Mutating a nanobody against the UBX domain-containing protein 2 SEP domain

The target is the SEP domain of Caenorhabditis elegans UBX domain-containing protein 2: TISLTLHLWSDGLSIEDGPLMSRQDPRTIEFLESVGKGEIPPSLVQQYPGKEIDFKVNRHHEEYV

Starting nanobody, numbered sequentially along the chain: QVQLVETGGGLVQPGGSLRLSCTASGFTSTDSTDYWVRQAPGKGLEWLSGINHDGTVRSYARSVKGRFTISRDNAKNTLYLQMNSLQPDDTAVYFCVKNIGNPEEERMRAYWGQGTQVTVSS

In silico complex, binder last:
């Protein structure tokens, strides 16, 4: 099982310890749409072929550092 | 414990048809968005088709639109892919993916089948 956390910031999002994906990034738009539907983004699922994924969304009210 | 099993793959001549099935066990919910993807030899994964939980929204990659049809039978926990007009470049391992979640819980899961080989050859 692959555990991933998506962090929602006021200025974008990040995955695990990764860099900020700004609000204008097409990946950010896809990810927000998927999360709003209650789905793991398909592009992210396909990065882990054959692996079960446990996906969490943590919401933050501040900007990414 | 969730398991997905694909069946229906095999060898077929160009122009032929196959129907893939993906049956879920260990799981009784119909609240999933399901996808078929494939991986041709030496290539990355290609998303093919998706279907929402009740089958009212379906989508297809350009490469398969008009030839492939996705469907689901929630009473049998089974996802289908009808593949018509198959050509050699459709040769690949085909996988089903089930994506389960609730936006209010902020927790989601994805599961993969083991894959089934489709070979299109004269």
């Amino acid at each position: 099982t692959i555990s991933l956390t998506l962090h929602l910031w006021s200025d974008g999002l990040s995955i695990e310890d990764g860099p900020l994906m700004s609000r204008q990034d097409p990946r950010t738009i896809e990810f927000l749409e998927s999360v709003g539907k209650g789905e793991i983004p398909p592009s992210l699922v396909q990065q882990y072929p054959g692996k079960e994924i446990d996906f969490k969304v943590n919401r933050h009210h501040e900007e990414y550092v | 414990q969730v398991q997905l099993v694909e069946t229906g793959g095999g060898l077929v001549q160009p122009g032929g048809s196959l129907r893939l099935s993906c049956t879920a066990s260990g799981f009784t919910s119909t609240d999933s968005t399901d996808y078929w993807v494939r991986q041709a030899p030496g290539k990355g994964l290609e998303w093919l088709s998706g279907i929402n939980h009740d089958g009212t929204v379906r989508s297809y990659a350009r490469s398969v639109k008009g030839r492939f049809t996705i469907s689901r039978d929630n009473a049998k926990n089974t996802l289908y892919l009808q593949m018509n007009s198959l050509q050699p470049d459709d040769t690949a391992v085909y996988f089903c993916v089930k994506n389960i979640g609730n936006p209010e819980e902020e927790r989601m899961r994805a599961y993969w089948g083991q894959g089934t080989q489709v070979t299109v050859s004269s």

Every structure and binding outcome here is a computed prediction, with no experiment behind it.

1. With tryptophan in place of Glu106 in the binder's CDR3, predicted binding is essentially unaltered. Glutamate forms a salt bridge with target Arg59, whereas tryptophan lies against target Leu8 and Val57. Both make a backbone hydrogen bond with Val57. The hydrophobic gain may just offset the lost charge pair, and the starting design stays.

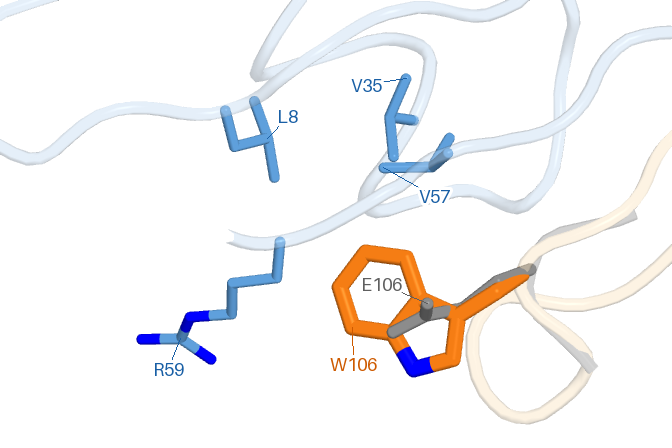
Tryptophan (orange) in place of Glu106 (gray), with target Leu8, Val35, Val57 and Arg59 in blue. Only one of the repeated predictions is pictured each time, with dashes for its possible hydrogen bonds; the description keeps to bonds found in a majority of the models.

2. The binder takes isoleucine in place of Val97, at the base of CDR3, with no net effect on modelled binding. The extra carbon brings a glancing approach to target Val45 into full contact, but binder Ala110 loses its contact with that same residue, which may cancel the gain. Valine is kept.

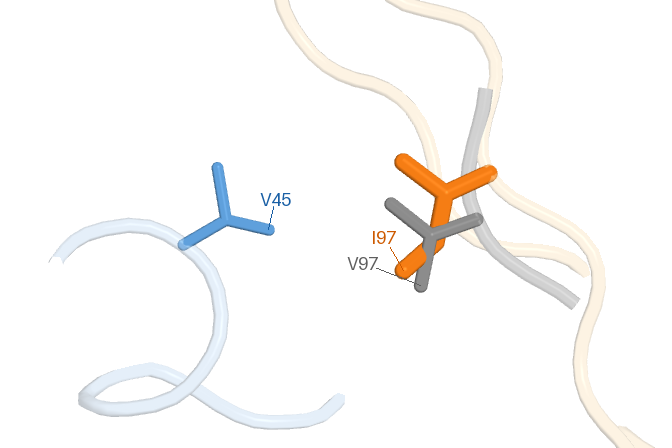
Isoleucine in place of Val97, with target Val45.

3. Against the best design so far, tyrosine in place of Gly101 in CDR3 is predicted to bind better. Glycine only grazes target Gly38, while the ring rests on it, and binder Asn99 gains a hydrogen bond to Gly38's backbone. Glycine leaves the target's main chain exposed, which plausibly suits a flat ring. Tyr101 is carried forward.

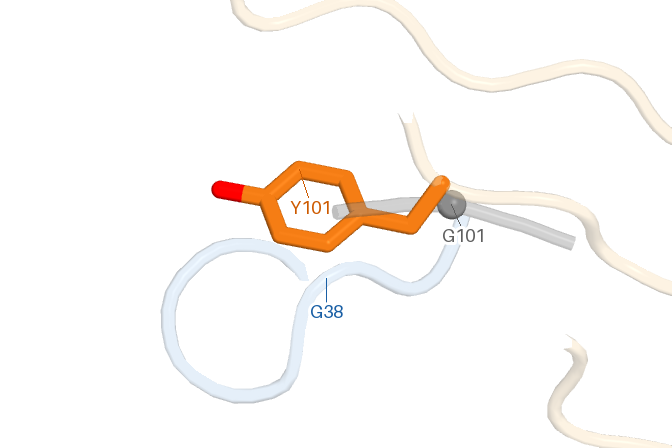
Tyrosine in place of Gly101, with target Gly38.

4. Predicted engagement wanes slightly with glutamine in place of the binder's Glu106. The backbone bond to target Val57 survives, but the salt bridge to target Arg59 becomes a neutral hydrogen bond. Giving up the charge without adding hydrophobic contact probably explains the small cost, and the mutation is dropped.

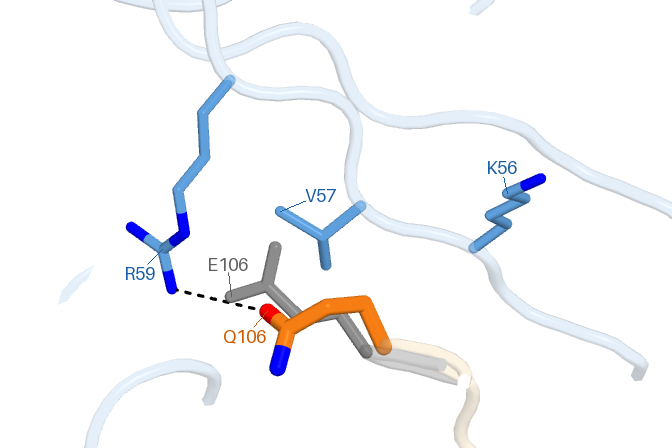
Glutamine in place of Glu106, with target Lys56, Val57 and Arg59.

5. For arginine in place of the binder's Tyr101, the model gives about the same binding. Arginine also covers target Gly38, so a long side chain can apparently stand in for the ring in this design, although other CDR3 contacts with target Lys56 and Val35 disappear. Tyrosine stays.

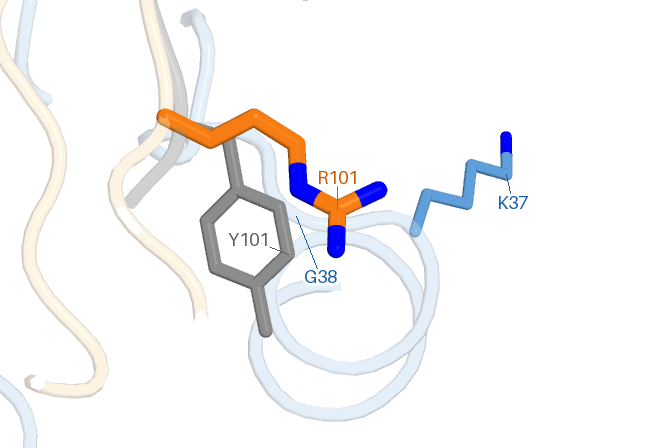
Arginine in place of Tyr101, with target Lys37 and Gly38.

6. The binder receives isoleucine in place of Glu106, and a slight impairment is predicted. Isoleucine leans on target Val57 but gives up the salt bridge to target Arg59. This short, branched side chain seems to bury too little surface to repay that loss, so it is not kept.

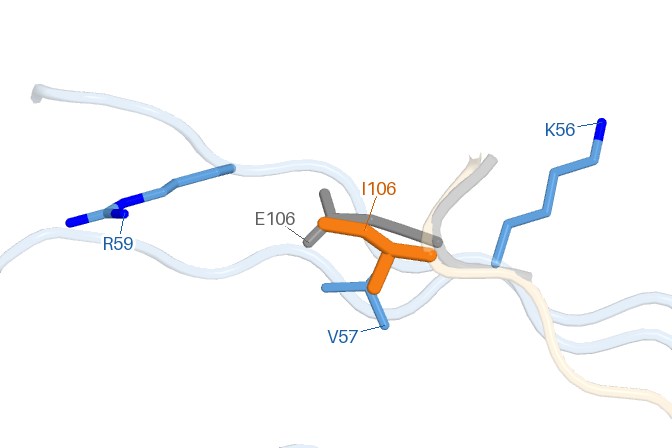
Isoleucine in place of Glu106, with target Lys56, Val57 and Arg59.

7. Compared with the best design so far, which now carries Tyr101, tryptophan in place of Glu106 gives better computed binding. The salt bridge goes, but the indole spans target Leu8, Val57 and Arg59. It does not reach Arg59 in mutant 1, which may explain why the same mutation fares differently here. Trp106 is carried forward.

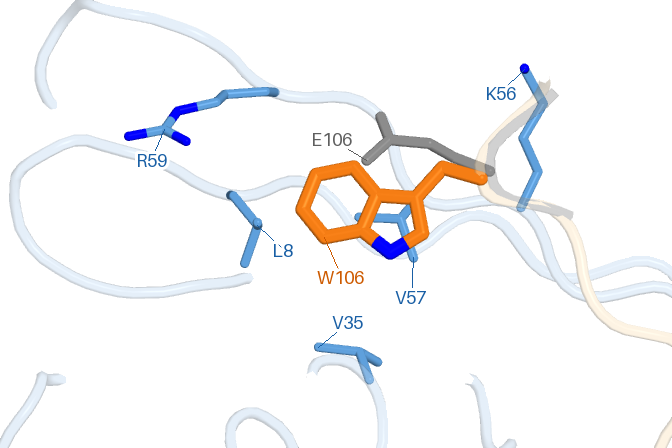
Tryptophan in place of Glu106, with target Leu8, Val35, Lys56, Val57 and Arg59.

8. Modelled engagement holds roughly steady with phenylalanine in place of the binder's Trp106. On the target, the smaller ring leaves Leu8 and Arg59, keeps Val57 and picks up Val35. This largely hydrophobic patch appears to accept either aromatic side chain. Tryptophan remains.

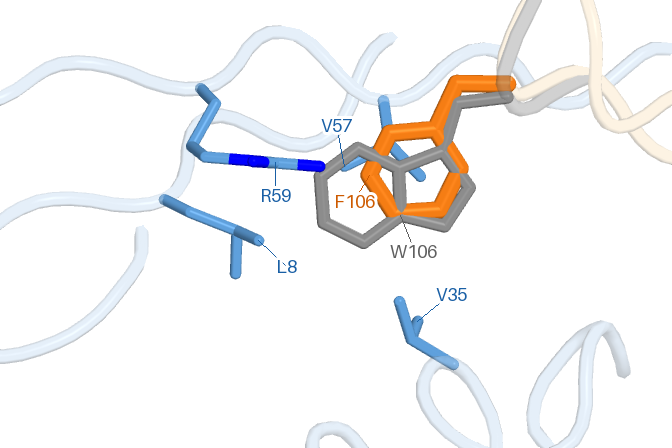
Phenylalanine in place of Trp106, with target Leu8, Val35, Val57 and Arg59.

9. The prediction for arginine in place of Thr33, in CDR1, is improved binding. In the best design so far, threonine simply touches target Glu39. Arginine adds a salt bridge to it and a hydrogen bond to the backbone of target Lys37. Its reach and positive charge probably both suit this site, and Arg33 is carried forward.

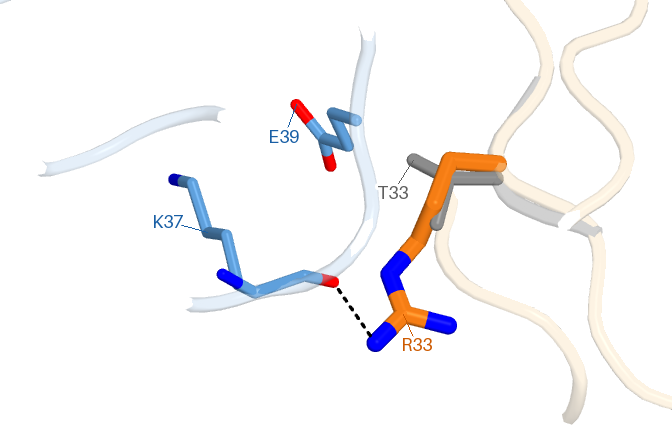
Arginine in place of Thr33, with target Lys37 and Glu39.

10. Putting glutamate back in place of the binder's Trp106 impairs predicted binding. With binder Arg33 present, the tryptophan contacts target Leu8, Val35 and Val57 and hydrogen bonds to Val35's backbone. Glutamate trades those side-chain contacts for the old salt bridge to target Arg59, apparently a poor exchange now. Trp106 stays.

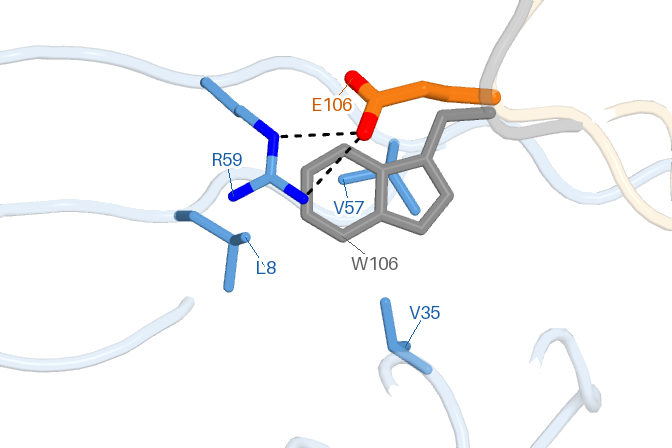
Glutamate in place of Trp106, with target Leu8, Val35, Val57 and Arg59.

11. Relative to the best design so far, glutamine in place of Ala110 in CDR3 is predicted to be far worse. It keeps alanine's contact with target Val45 and backbone bond with target Ile53, and adds packing against Ile53. Elsewhere, binder Leu45 leaves target Gln46 and binder Asn99 loses its bond to target Gly38. The contacts hardly explain so large a drop, though a polar amide may sit badly in a tight hydrophobic spot. Alanine is kept.

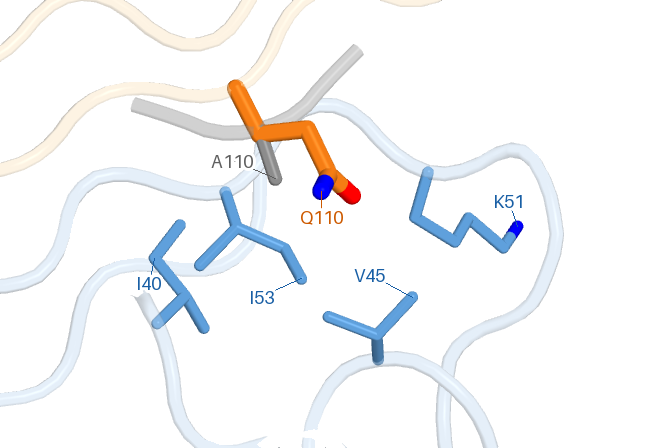
Glutamine in place of Ala110, with target Ile40, Val45, Lys51 and Ile53.

12. Expected engagement falls sharply with tryptophan in place of Arg107 in CDR3. Arginine forms a salt bridge with target Asp54, which a neutral indole cannot do. The mutant cannot be placed reliably on the target, so blaming lost charge or added bulk is only inference. Arg107 stays.

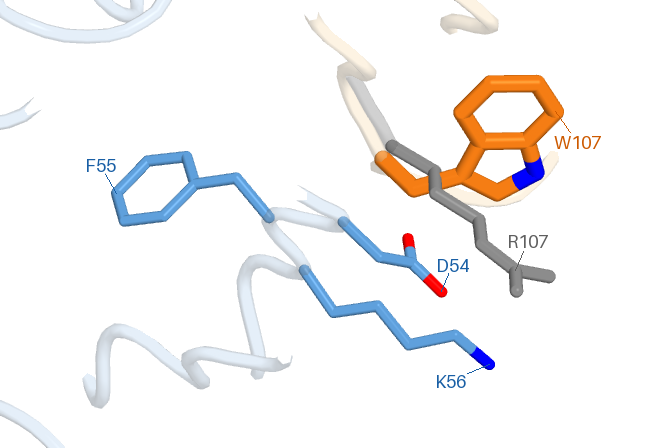
Tryptophan in place of Arg107, with target Asp54, Phe55 and Lys56.

13. For histidine in place of the binder's Ala110, the model gives severely impaired binding. No trustworthy complex emerges to compare with alanine's fit against target Val45. Together with the glutamine mutant, this suggests there is little room for a larger, more polar side chain, and alanine remains.

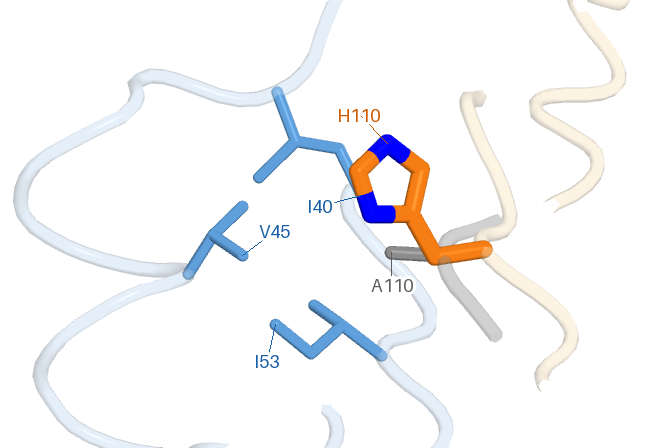
Histidine in place of Ala110, with target Ile40, Val45 and Ile53.

14. The binder takes methionine in place of Trp106, and weaker predicted binding follows. Methionine holds on to target Val57 but loses target Leu8 and Val35, including the hydrogen bond to the latter. A slim, flexible chain seems unable to cover the patch as a broad ring does, so the mutation is dropped.

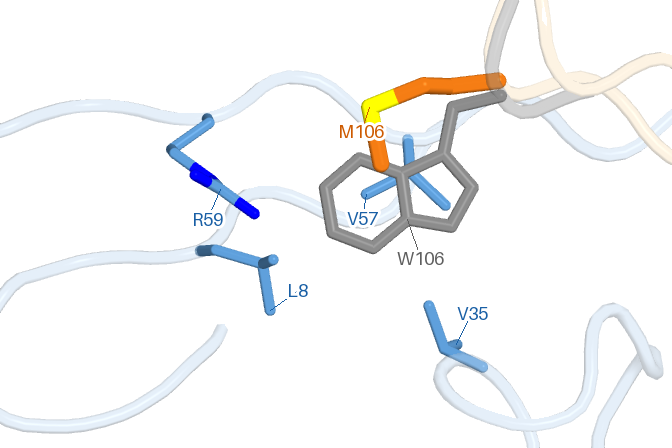
Methionine in place of Trp106, with target Leu8, Val35, Val57 and Arg59.

15. Histidine in place of Tyr111, at the end of CDR3, is computed to be about equivalent to the best design so far. Both rings lie against target Glu52, and histidine adds a hydrogen bond to it. That bond may gain little in competition with water, and binder Trp112 loses contact with target Lys51. Tyrosine is retained.

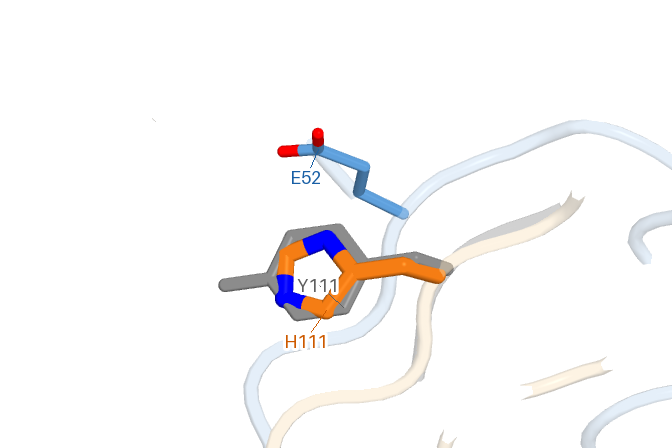
Histidine in place of Tyr111, with target Glu52.

16. With arginine in place of Tyr101, in a binder now carrying Arg33 and Trp106, predicted engagement weakens. Contact with target Gly38 persists, but binder Arg33 loses its backbone bond to target Lys37 and sits near that lysine's positive charge. Binder Trp106 also loses target Leu8 and its bond to target Val35. Neither Arg33 nor Trp106 is present in mutant 5, which may be why the mutation is tolerated there. Tyr101 stays.

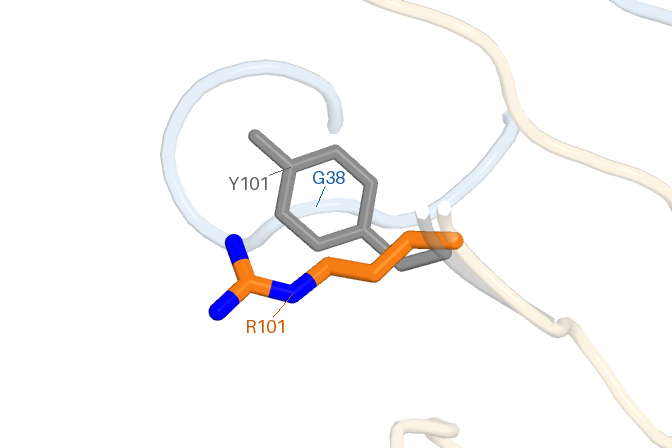
Arginine in place of Tyr101, with target Gly38.

17. The model predicts much poorer binding for asparagine in place of the binder's Arg33. Asparagine still bonds to the backbone of target Lys37, but both the salt bridge and the packing with target Glu39 vanish. That points to Glu39 as the more valuable partner, although other contacts shift too. Arginine is kept.

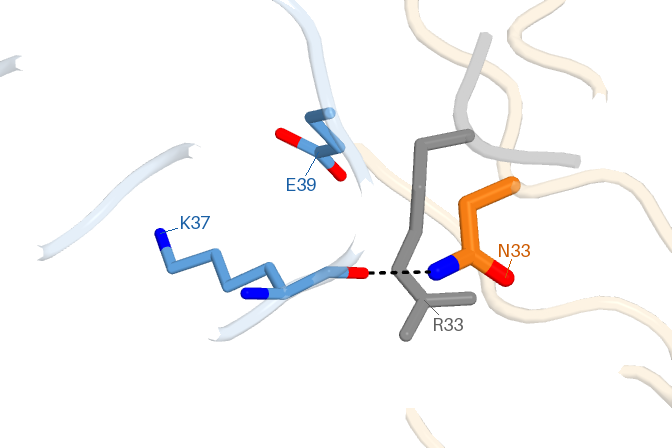
Asparagine in place of Arg33, with target Lys37 and Glu39.

18. CDR3 receives tyrosine in place of Met108, and a large impairment is predicted. Methionine nestles among target Gly38, Glu39, Ile40 and Phe55 and pairs with Phe55's backbone. The mutant yields no dependable structure of the complex, but a rigid, hydroxyl-bearing ring may not fit where a flexible chain does. Met108 stays.

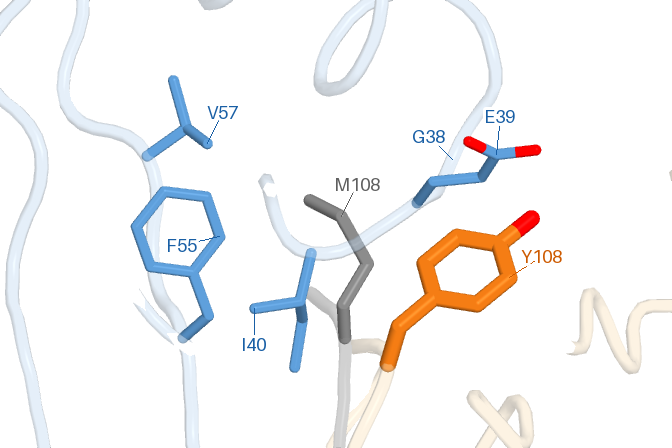
Tyrosine in place of Met108, with target Gly38, Glu39, Ile40, Phe55 and Val57.

The best design overall is mutant 9, with arginine in place of Thr33, tyrosine in place of Gly101 and tryptophan in place of Glu106. Its interface is modelled with confidence, and it is predicted to bind far better than the starting nanobody.

Final sequence: QVQLVETGGGLVQPGGSLRLSCTASGFTSTDSRDYWVRQAPGKGLEWLSGINHDGTVRSYARSVKGRFTISRDNAKNTLYLQMNSLQPDDTAVYFCVKNIYNPEEWRMRAYWGQGTQVTVSS

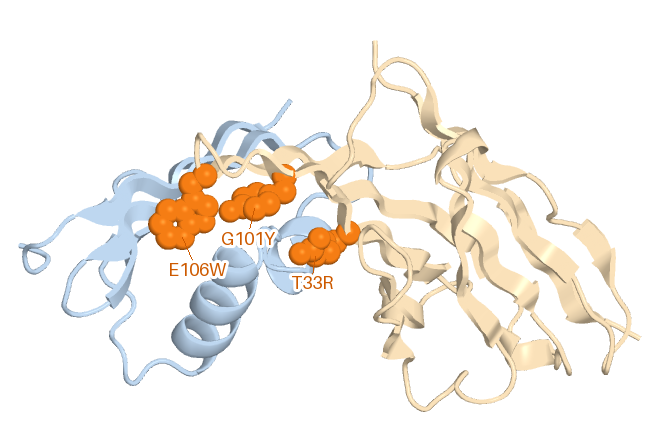
The whole final complex, with the target pale blue, the binder pale orange and the side chains that differ from the start as orange spheres.

The predictions favor a CDR3 that pairs with the target's strand, with binder positions 106, 108 and 110 making backbone hydrogen bonds to target Val57, Phe55 and Ile53, respectively. Along that stretch they favor an aromatic ring at 106, flexible methionine at 108 and small alanine at 110. Binder Arg107 and Arg109 pair with target Asp54, while framework Leu45 and Trp112 cover the target between Val45 and Lys51, though of these four only Arg107 is tested. At the neighboring target loop, the preferred binder residues are tyrosine at 101 over Gly38 and arginine at 33 against Glu39.

In the binder, the predictions argue against larger polar residues at 110, tyrosine at 108, tryptophan at 107, a short neutral residue at 33 and the non-aromatic residues tried at 106. They also favor retesting neutral mutations as the design changes: tryptophan at 106 helps once Tyr101 is present, while arginine at 101 becomes costly once Arg33 and Trp106 are in place.